Tuning a nanobody against the putative HNH nuclease YajD

The target is YajD, a putative HNH nuclease from Clostridium; the sequence used here may be just one domain of it.

Target sequence: MKYKGCPRCKRKMPLEVKGQCEDCKRNKYKYLKTLPSVKRDRVQKVYNNPQWARIRLEAIKRANGLCEVCKAQGRLKAGNEVHHIIKVANGNNHTHYDLDNLIYVCTKCHRIIEAMSLN

Starting nanobody (VHH): QVQLQESGGGLVQAGGSLRLSCAASGRADGLDIMAWFRQTPGKEREFVAAILPRSGRTLYADSVKGRLTISRGNAKNTVSLQMNVLKPDDTAVYYCAAADIGPDDYKIYWGQGTQVTVSS

Here is the predicted structure of the unmutated complex.
């Protein structure tokens, strides 16, 4: 139990490592490539849906444009990623567009959420 | 150095309830993310629920929504997992985890786990 999987590619890494493994940090589209083609198509369809564009903006508006984790610490830092807690590949229409399944975070906090495997 | 200690596990009949607690020691300020995971022998550890203690924002795995509730505990630096309508499939070791996020780095801490057994 001294190791964990990379949040994106599930490669084994020590519990102390921050965020994604080195390979995933260099390739921001690598997550889509690790999925079977059927799952990849479903995931792409969700992100292409106009409903996603609307709910993503609602998540950003709810957060006032700030990283939600940093804001909780009393820090003001701009977010830049809307993250699904229940991943699109593993979810359904109930979770894909559910504002309560979304968190707006900066890059650092996104890596931490992935490192903890909150999914 | 943060230490996490789980408590409240045990044996319960199906349909029953348990309340797990996780206390963090070794830090005055509290933690930035606290979470519960569970694991059965031979399977991967599974996310259950998380909370951002300072804001109260909660996050849940799909499999536990509506039955399990994470909340801030009564004591400072404590989180709880209220487990209702328990099923035999909820039998597992439940682990507390926490993230301490600094300006330049972060650390993730894990507790030792507490056994929950749900009998038919």
């Amino acid at each position: 139990m001294k190791y964990k999987g990379c949040p994106r590619c599930k490669r084994k890494m020590p519990l102390e490592v921050k965020g994604q493994c080195e390979d995933c940090k260099r390739n921001k589209y690598k997550y889509l490539k690790t999925l079977p083609s059927v799952k990849r198509d479903r995931v792409q369809k969700v992100y292409n849906n106009p409903q996603w564009a609307r709910i993503r903006l609602e998540a950003i508006k709810r957060a006032n444009g700030l990283c939600e984790v940093c804001k909780a610490q009393g820090r003001l830092k701009a977010g830049n990623e809307v993250h699904h807690i229940i991943k699109v590949a593993n979810g359904n229409n109930h979770t894909h567009y559910d504002l309560d399944n979304l968190i707006y975070v900066c890059t650092k906090c996104h890596r931490i959420i992935e490192a903890m495997s909150l999914n | 150095q943060v230490q996490l200690q789980e408590s409240g596990g045990g044996l319960v009949q199906a349909g029953g309830s348990l309340r797990l607690s996780c206390a963090a020691s070794g830090r005055a300020d509290g933690l930035d993310i606290m979470a519960w995971f569970r694991q059965t022998p031979g399977k991967e550890r599974e996310f259950v629920a998380a909370i951002l203690p300072r804001s109260g924002r909660t996050l849940y795995a799909d499999s536990v929504k509506g039955r399990l509730t994470i909340s801030r505990g009564n004591a400072k630096n404590t989180v709880s997992l209220q487990m209702n309508v328990l099923k035999p499939d909820d039998t597992a070791v439940y682990y507390c985890a926490a993230a301490d996020i600094g300006p330049d780095d972060y650390k993730i801490y894990w507790g030792q786990g507490t056994q929950v057994t749900v009998s038919s």

The site combines helical surfaces around the target's Glu68 to Gln73 and Lys108 to Met116 with neighbouring loops, a short strand and the C-terminal tail. All structures and binding outcomes here are computational predictions, and none comes from an assay.

Numbering runs sequentially along each chain, without an antibody scheme. Target residues are marked as such, and all others belong to the nanobody. Each variant is compared with the baseline, the best design up to that point.

1. Problem: Arg54 in CDR2 rests against the target's Ala72. What does p.Arg54Leu do? Solution: Computed binding goes down, and the baseline stays. The variant has no reliable pose, so its contacts are unknown. Arginine's length or polar tip may matter here.

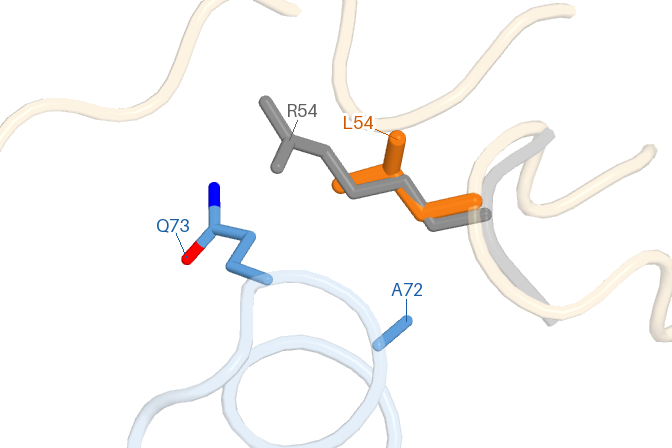
Close-up of p.Arg54Leu near the target's Ala72 and Gln73, with the old side chain gray, the new one orange and target residues blue. The close-ups each come from a single predicted structure, whose polar contacts are dashed; the text goes by what most predictions agree on, which may be fewer bonds.

2. Problem: Gly102 in CDR3 hydrogen-bonds through its backbone to the target's Lys108. How does p.Gly102Pro fare? Solution: Predicted affinity rises, and the mutation joins the baseline. The bond survives and the Asp105 backbone also bonds to the target's Lys108, although Tyr106 leaves the target's Ala115. Proline probably stiffens the loop in a suitable shape.

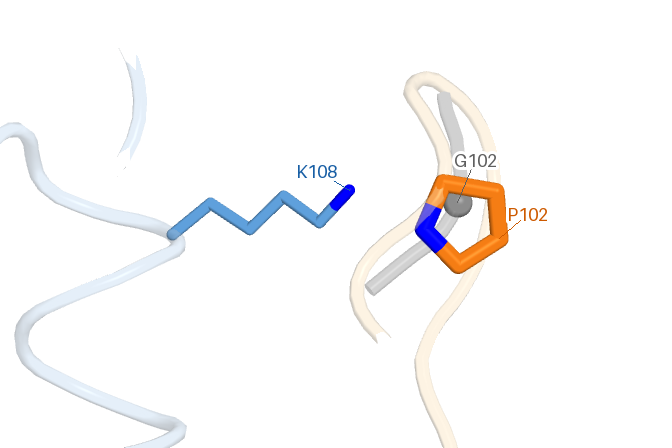
p.Gly102Pro beside the target's Lys108.

3. Problem: Tyr106 in CDR3 lies against the target's Ile112. What follows from p.Tyr106His? Solution: The calculation strongly disfavors it and yields no dependable pose. Histidine's smaller, more polar ring may cover this hydrophobic side chain poorly.

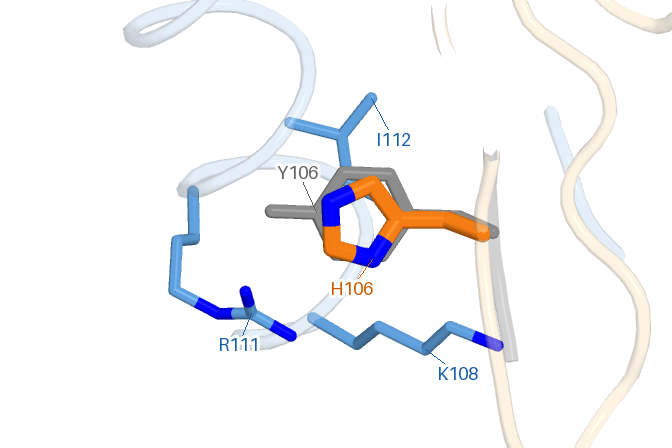
p.Tyr106His with the target's Lys108, Arg111 and Ile112.

4. Problem: Ala97, at the base of CDR3, only grazes the target's Met116. What is the effect of p.Ala97Lys? Solution: Computed binding goes up, and the baseline takes on Lys97. It presses against the target's Met116 and hydrogen-bonds to that residue's backbone, while Arg57 gains a bond to the backbone of the target's Asp100. Lysine seems to span a gap, offering both a hydrocarbon stem and a hydrogen-bond donor.

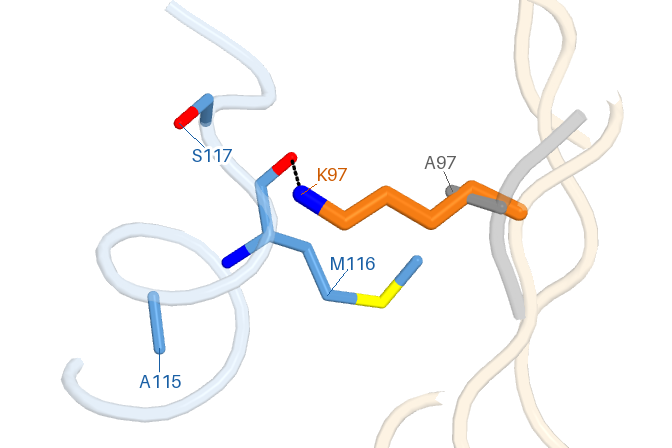
p.Ala97Lys with the target's Ala115, Met116 and Ser117.

5. Problem: Lys107 in CDR3 makes no lasting contact with the target. Does p.Lys107Pro matter? Solution: Predicted affinity falls sharply, with no trustworthy pose. Direct contacts cannot explain this. Proline restricts the backbone and removes its amide hydrogen, which may distort the loop between the contact residues Tyr106 and Ile108.

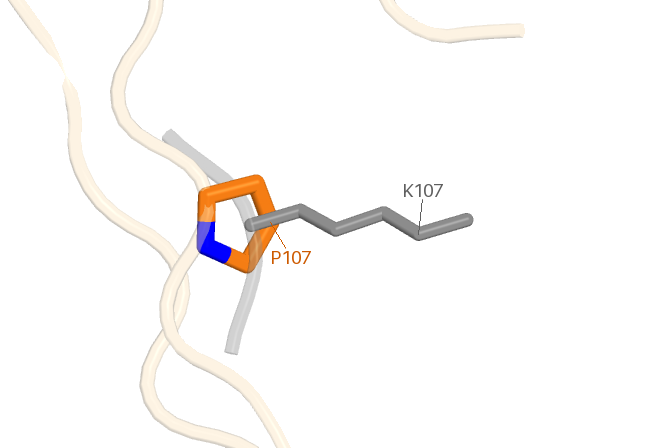
p.Lys107Pro, with no target residue near enough to draw.

6. Problem: Asp32 in CDR1 touches and hydrogen-bonds to the target's Gln73. How does p.Asp32Thr compare? Solution: Computed binding goes far down. Threonine touches the target's Val69 and Gln73 but lacks the bond. Other contacts appear, yet Phe37, Ala50 and Leu52 lose the target's Ser117, Leu118 and Val69, respectively. The carboxylate may help hold the nanobody in register.

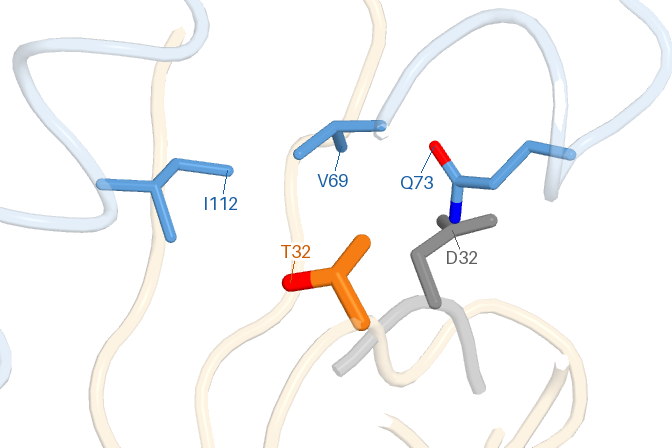
p.Asp32Thr with the target's Val69, Gln73 and Ile112.

7. Problem: Ala99 in CDR3 sits against the target's Met116. What happens with p.Ala99Phe? Solution: The variant is heavily disfavored by the calculation, and its placement is uncertain. Alanine already reaches the target, so there is probably little room for a ring.

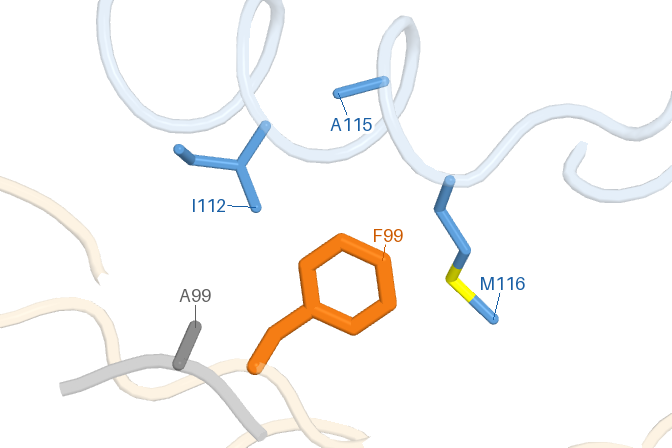
p.Ala99Phe with the target's Ile112, Ala115 and Met116.

8. Problem: Arg57 in CDR2 forms a salt bridge with the target's Glu68 and bonds to the backbone at the target's Asp100 and Leu102, but lies near the like charge of the target's Arg62. What does p.Arg57Tyr bring? Solution: Predicted affinity falls steeply, and no convincing pose emerges. Tyrosine cannot form the salt bridge, and the polar network probably outweighs any repulsion.

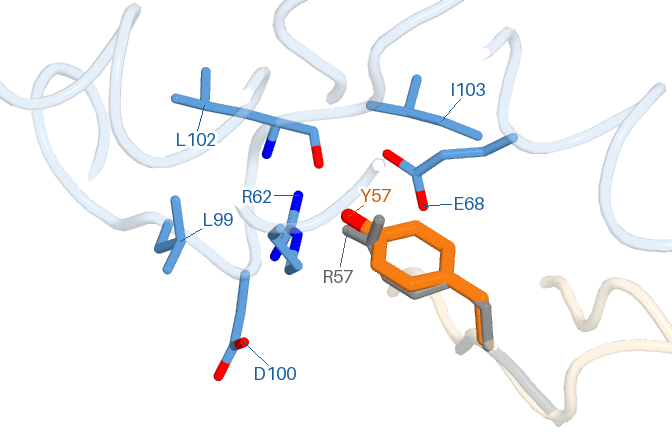
p.Arg57Tyr overlaid on the baseline's pose, with the target's Arg62, Glu68, Leu99, Asp100, Leu102 and Ile103.

9. Problem: Lys97 contacts the target's Met116 and bonds to its backbone. How does p.Lys97Phe perform? Solution: Computed binding goes down a long way, with no reliable pose. A rigid ring without a donor fails to replace lysine, suggesting that lysine's advantage over alanine involves more than added bulk.

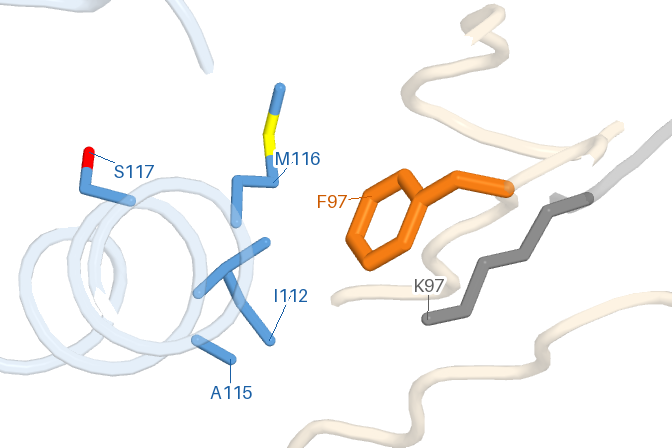
p.Lys97Phe with the target's Ile112, Ala115, Met116 and Ser117.

10. Problem: In the current baseline, Arg54 touches the target's Ala72 and Gln73. What comes of p.Arg54His? Solution: The calculation strongly disfavors it. Histidine reaches only the target's Ala72, while Leu52 loses the target's Val69 and Asp62 the target's Ile86. Leucine and histidine are both shorter than arginine and lack its firm positive charge, so either property could be responsible.

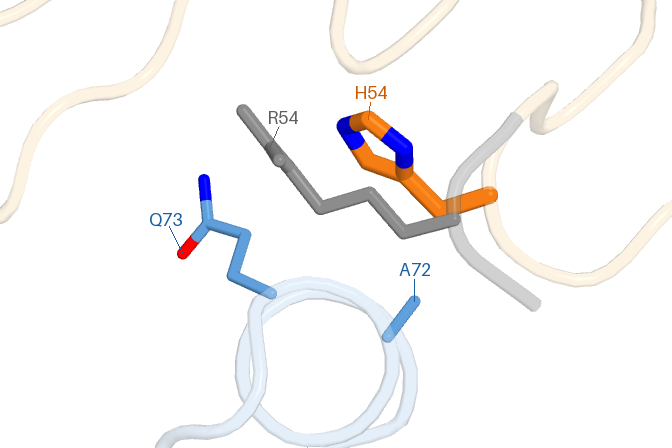
p.Arg54His with the target's Ala72 and Gln73.

11. Problem: Ile101 in CDR3 leans on the target's Ile112, and its backbone bonds to the target's Gln73. What does the isomer swap p.Ile101Leu do? Solution: Predicted affinity falls greatly, and the pose is left in doubt. Volume is unchanged, so the position of the branch probably matters.

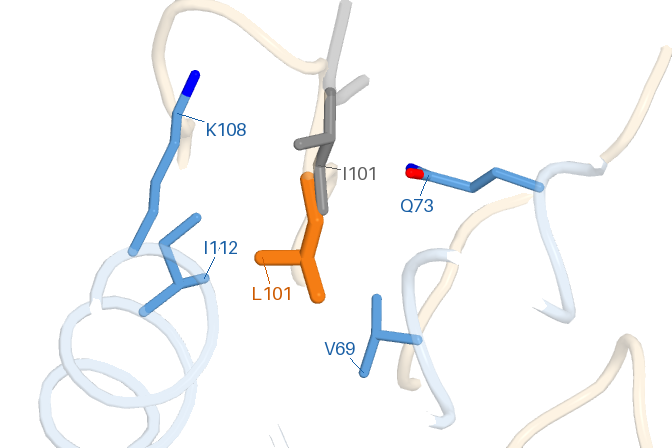
p.Ile101Leu with the target's Val69, Gln73, Lys108 and Ile112.

12. Problem: Valine branches where isoleucine does but is one carbon shorter. How does p.Ile101Val fare between the target's Gln73 and Ile112? Solution: Computed binding again goes far down. Both contacts persist, though Arg57 loses its bond to the target's Asp100 and Asp62 leaves the target's Ile86. Local contacts do not explain the drop; isoleucine's shape and full length may both be needed.

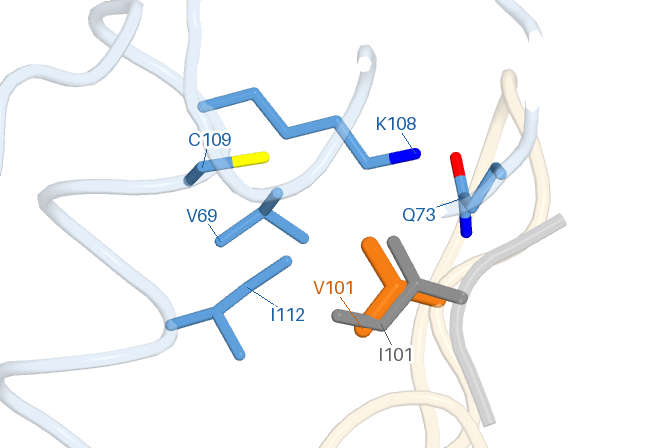
p.Ile101Val with the target's Val69, Gln73, Lys108, Cys109 and Ile112.

13. Problem: Ile33 in CDR1 nestles against the target's Met116. What is the result of p.Ile33Val? Solution: It is strongly disfavored by the calculation. Valine still touches that methionine and Pro103 gains the target's Arg75, but Leu52 loses the target's Val69 and Asp62 the target's Ile86. The smaller side chain may underfill this hydrophobic patch.

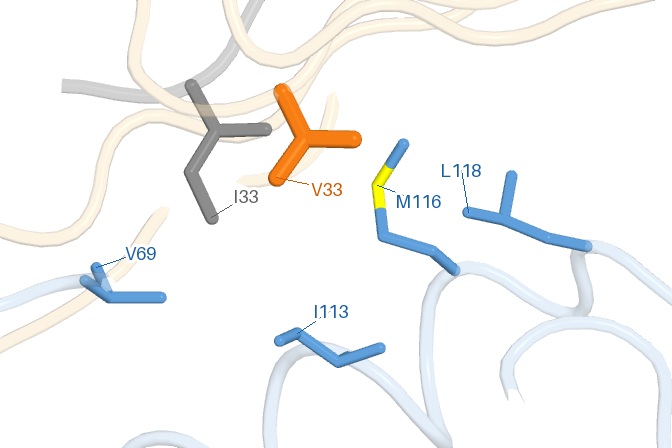
p.Ile33Val with the target's Val69, Ile113, Met116 and Leu118.

14. Problem: Ala50 in CDR2 meets the target's Leu118. What does p.Ala50Thr change? Solution: Predicted affinity falls. Threonine keeps the contact, but others rearrange: Leu59 and Asp62 find new partners, while Lys65 loses its salt bridge to the target's Asp98. The larger, polar side chain may nudge the nanobody aside.

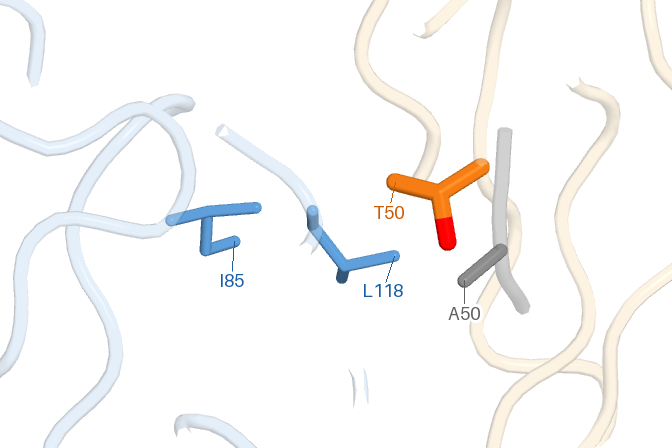
p.Ala50Thr with the target's Ile85 and Leu118.

15. Problem: Pro103 in CDR3 bonds through its backbone to the target's Lys108. How does p.Pro103Leu turn out? Solution: Computed binding goes down. Leucine keeps the bond and touches the target's Arg75, and Tyr106 regains the target's Ala115, while Arg57 loses its bond to the target's Asp100. The added contacts apparently fail to repay the loss of proline's rigidity.

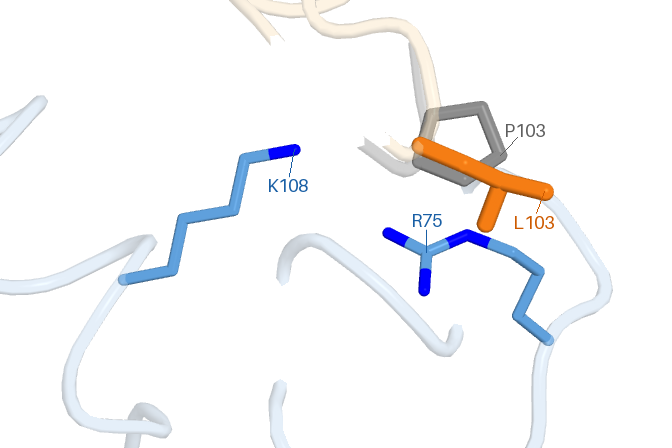
p.Pro103Leu with the target's Arg75 and Lys108.

16. Problem: What does an aromatic ring, p.Pro103Phe, do at this same backbone contact with the target's Lys108? Solution: Predicted affinity falls sharply. The bond remains, but the ring gains no partner, and Leu52 and Asp62 lose the target's Val69 and Ile86, respectively. Both replacements suggest that this position serves mainly to shape the loop.

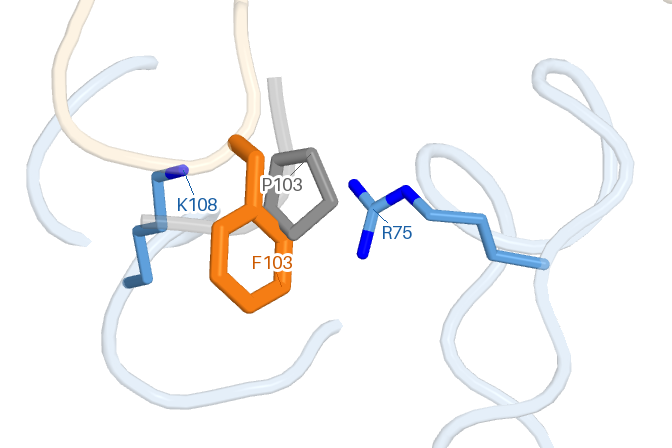
p.Pro103Phe with the target's Arg75 and Lys108.

17. Problem: Leu59 in CDR2 lies on the target's Ile85. What follows from p.Leu59Phe? Solution: The calculation strongly favors it, and Phe59 enters the baseline. The ring keeps that contact and extends to the target's Ile103. Covering both hydrophobic side chains appears to outweigh Arg57 losing the target's Asp100 and Asp62 losing the target's Ile86.

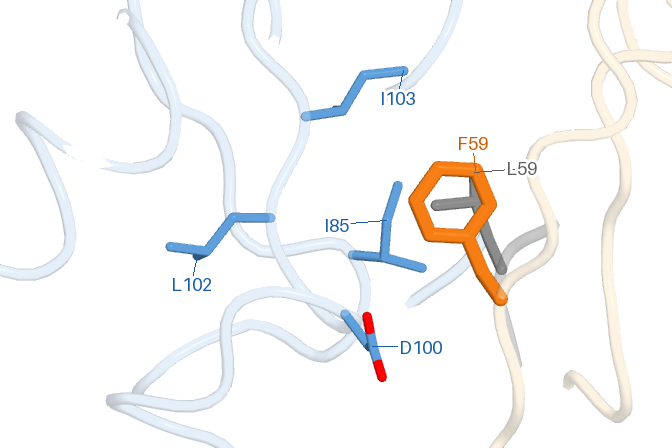
p.Leu59Phe with the target's Ile85, Asp100, Leu102 and Ile103.

18. Problem: Ala99 still sits against the target's Met116. How does the long, flexible side chain of p.Ala99Lys fare? Solution: Computed binding goes far down, without a dependable pose. Lysine and phenylalanine differ in chemistry but are both large, which points to crowding.

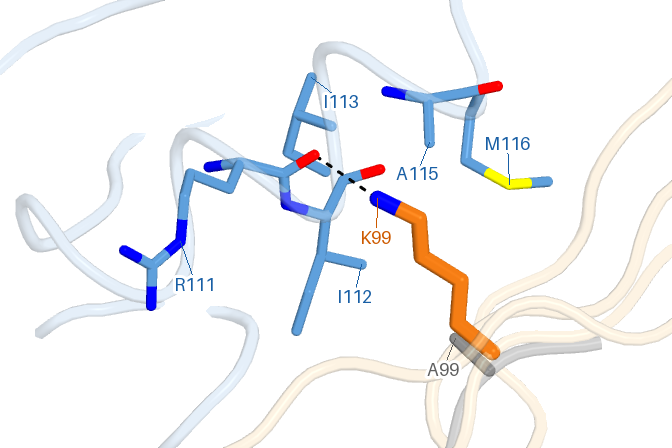
p.Ala99Lys with the target's Arg111, Ile112, Ile113, Ala115 and Met116.

19. Problem: Ile33 also contacts the target's Met116. What is the effect of p.Ile33Leu? Solution: Predicted affinity is about unchanged, and the baseline keeps isoleucine. Leucine maintains the contact, though Leu52 loses the target's Val69. Set beside valine, this suggests that volume matters more than branching here.

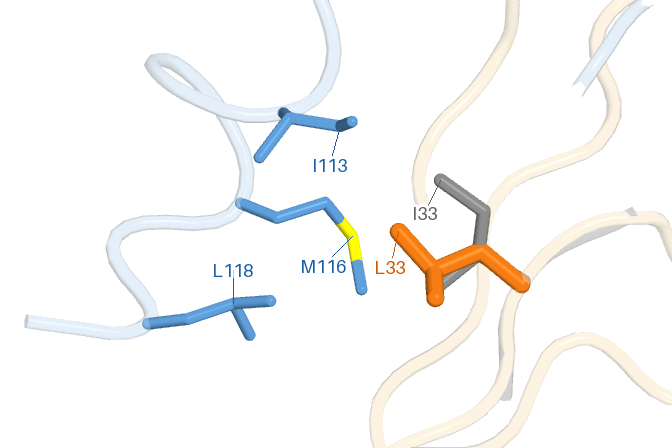
p.Ile33Leu with the target's Ile113, Met116 and Leu118.

The best design carries p.Leu59Phe, p.Ala97Lys and p.Gly102Pro. Its predicted binding is far stronger than the starting nanobody's, and its interface is modelled with confidence.

Final nanobody: QVQLQESGGGLVQAGGSLRLSCAASGRADGLDIMAWFRQTPGKEREFVAAILPRSGRTFYADSVKGRLTISRGNAKNTVSLQMNVLKPDDTAVYYCKAADIPPDDYKIYWGQGTQVTVSS

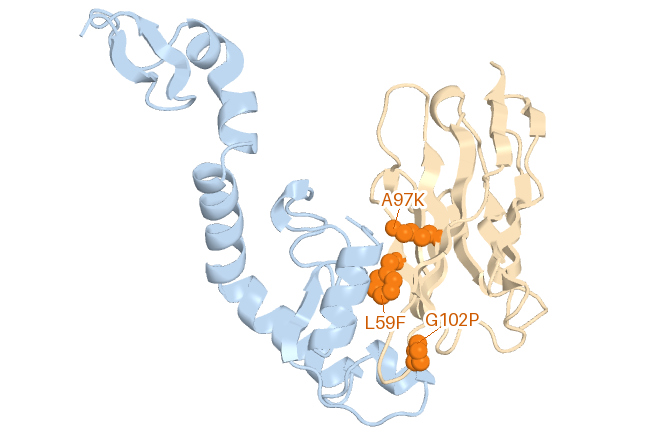
The whole final complex, with the target pale blue, the nanobody pale orange and side chains that differ from the start as orange spheres.

On this target, the predictions favor closely fitted hydrophobic cover. The target's Met116 is central, taking a full-sized aliphatic side chain at position 33, a small one at 99, and lysine at 97 to reach its backbone. The target's Ile112 suits Ile101 and Tyr106, its Leu118 suits a small Ala50 alongside the framework's Phe37 and Phe47, and its Ile85 and Ile103 reward an aromatic ring at 59.

Among polar contacts, the predictions favor Asp32 bonding to the target's Gln73, Arg54 reaching along the same helix, and Arg57 pairing with the target's Glu68. Prolines at 102 and 103 suit the loop whose backbone meets the target's Lys108. The changes to avoid, by these calculations, are added bulk at 50 or 99, a shorter side chain at 33, even conservative swaps at 101, histidine at 106, proline at 107, and loss of the charged side chains at 32, 54, 57 and 97.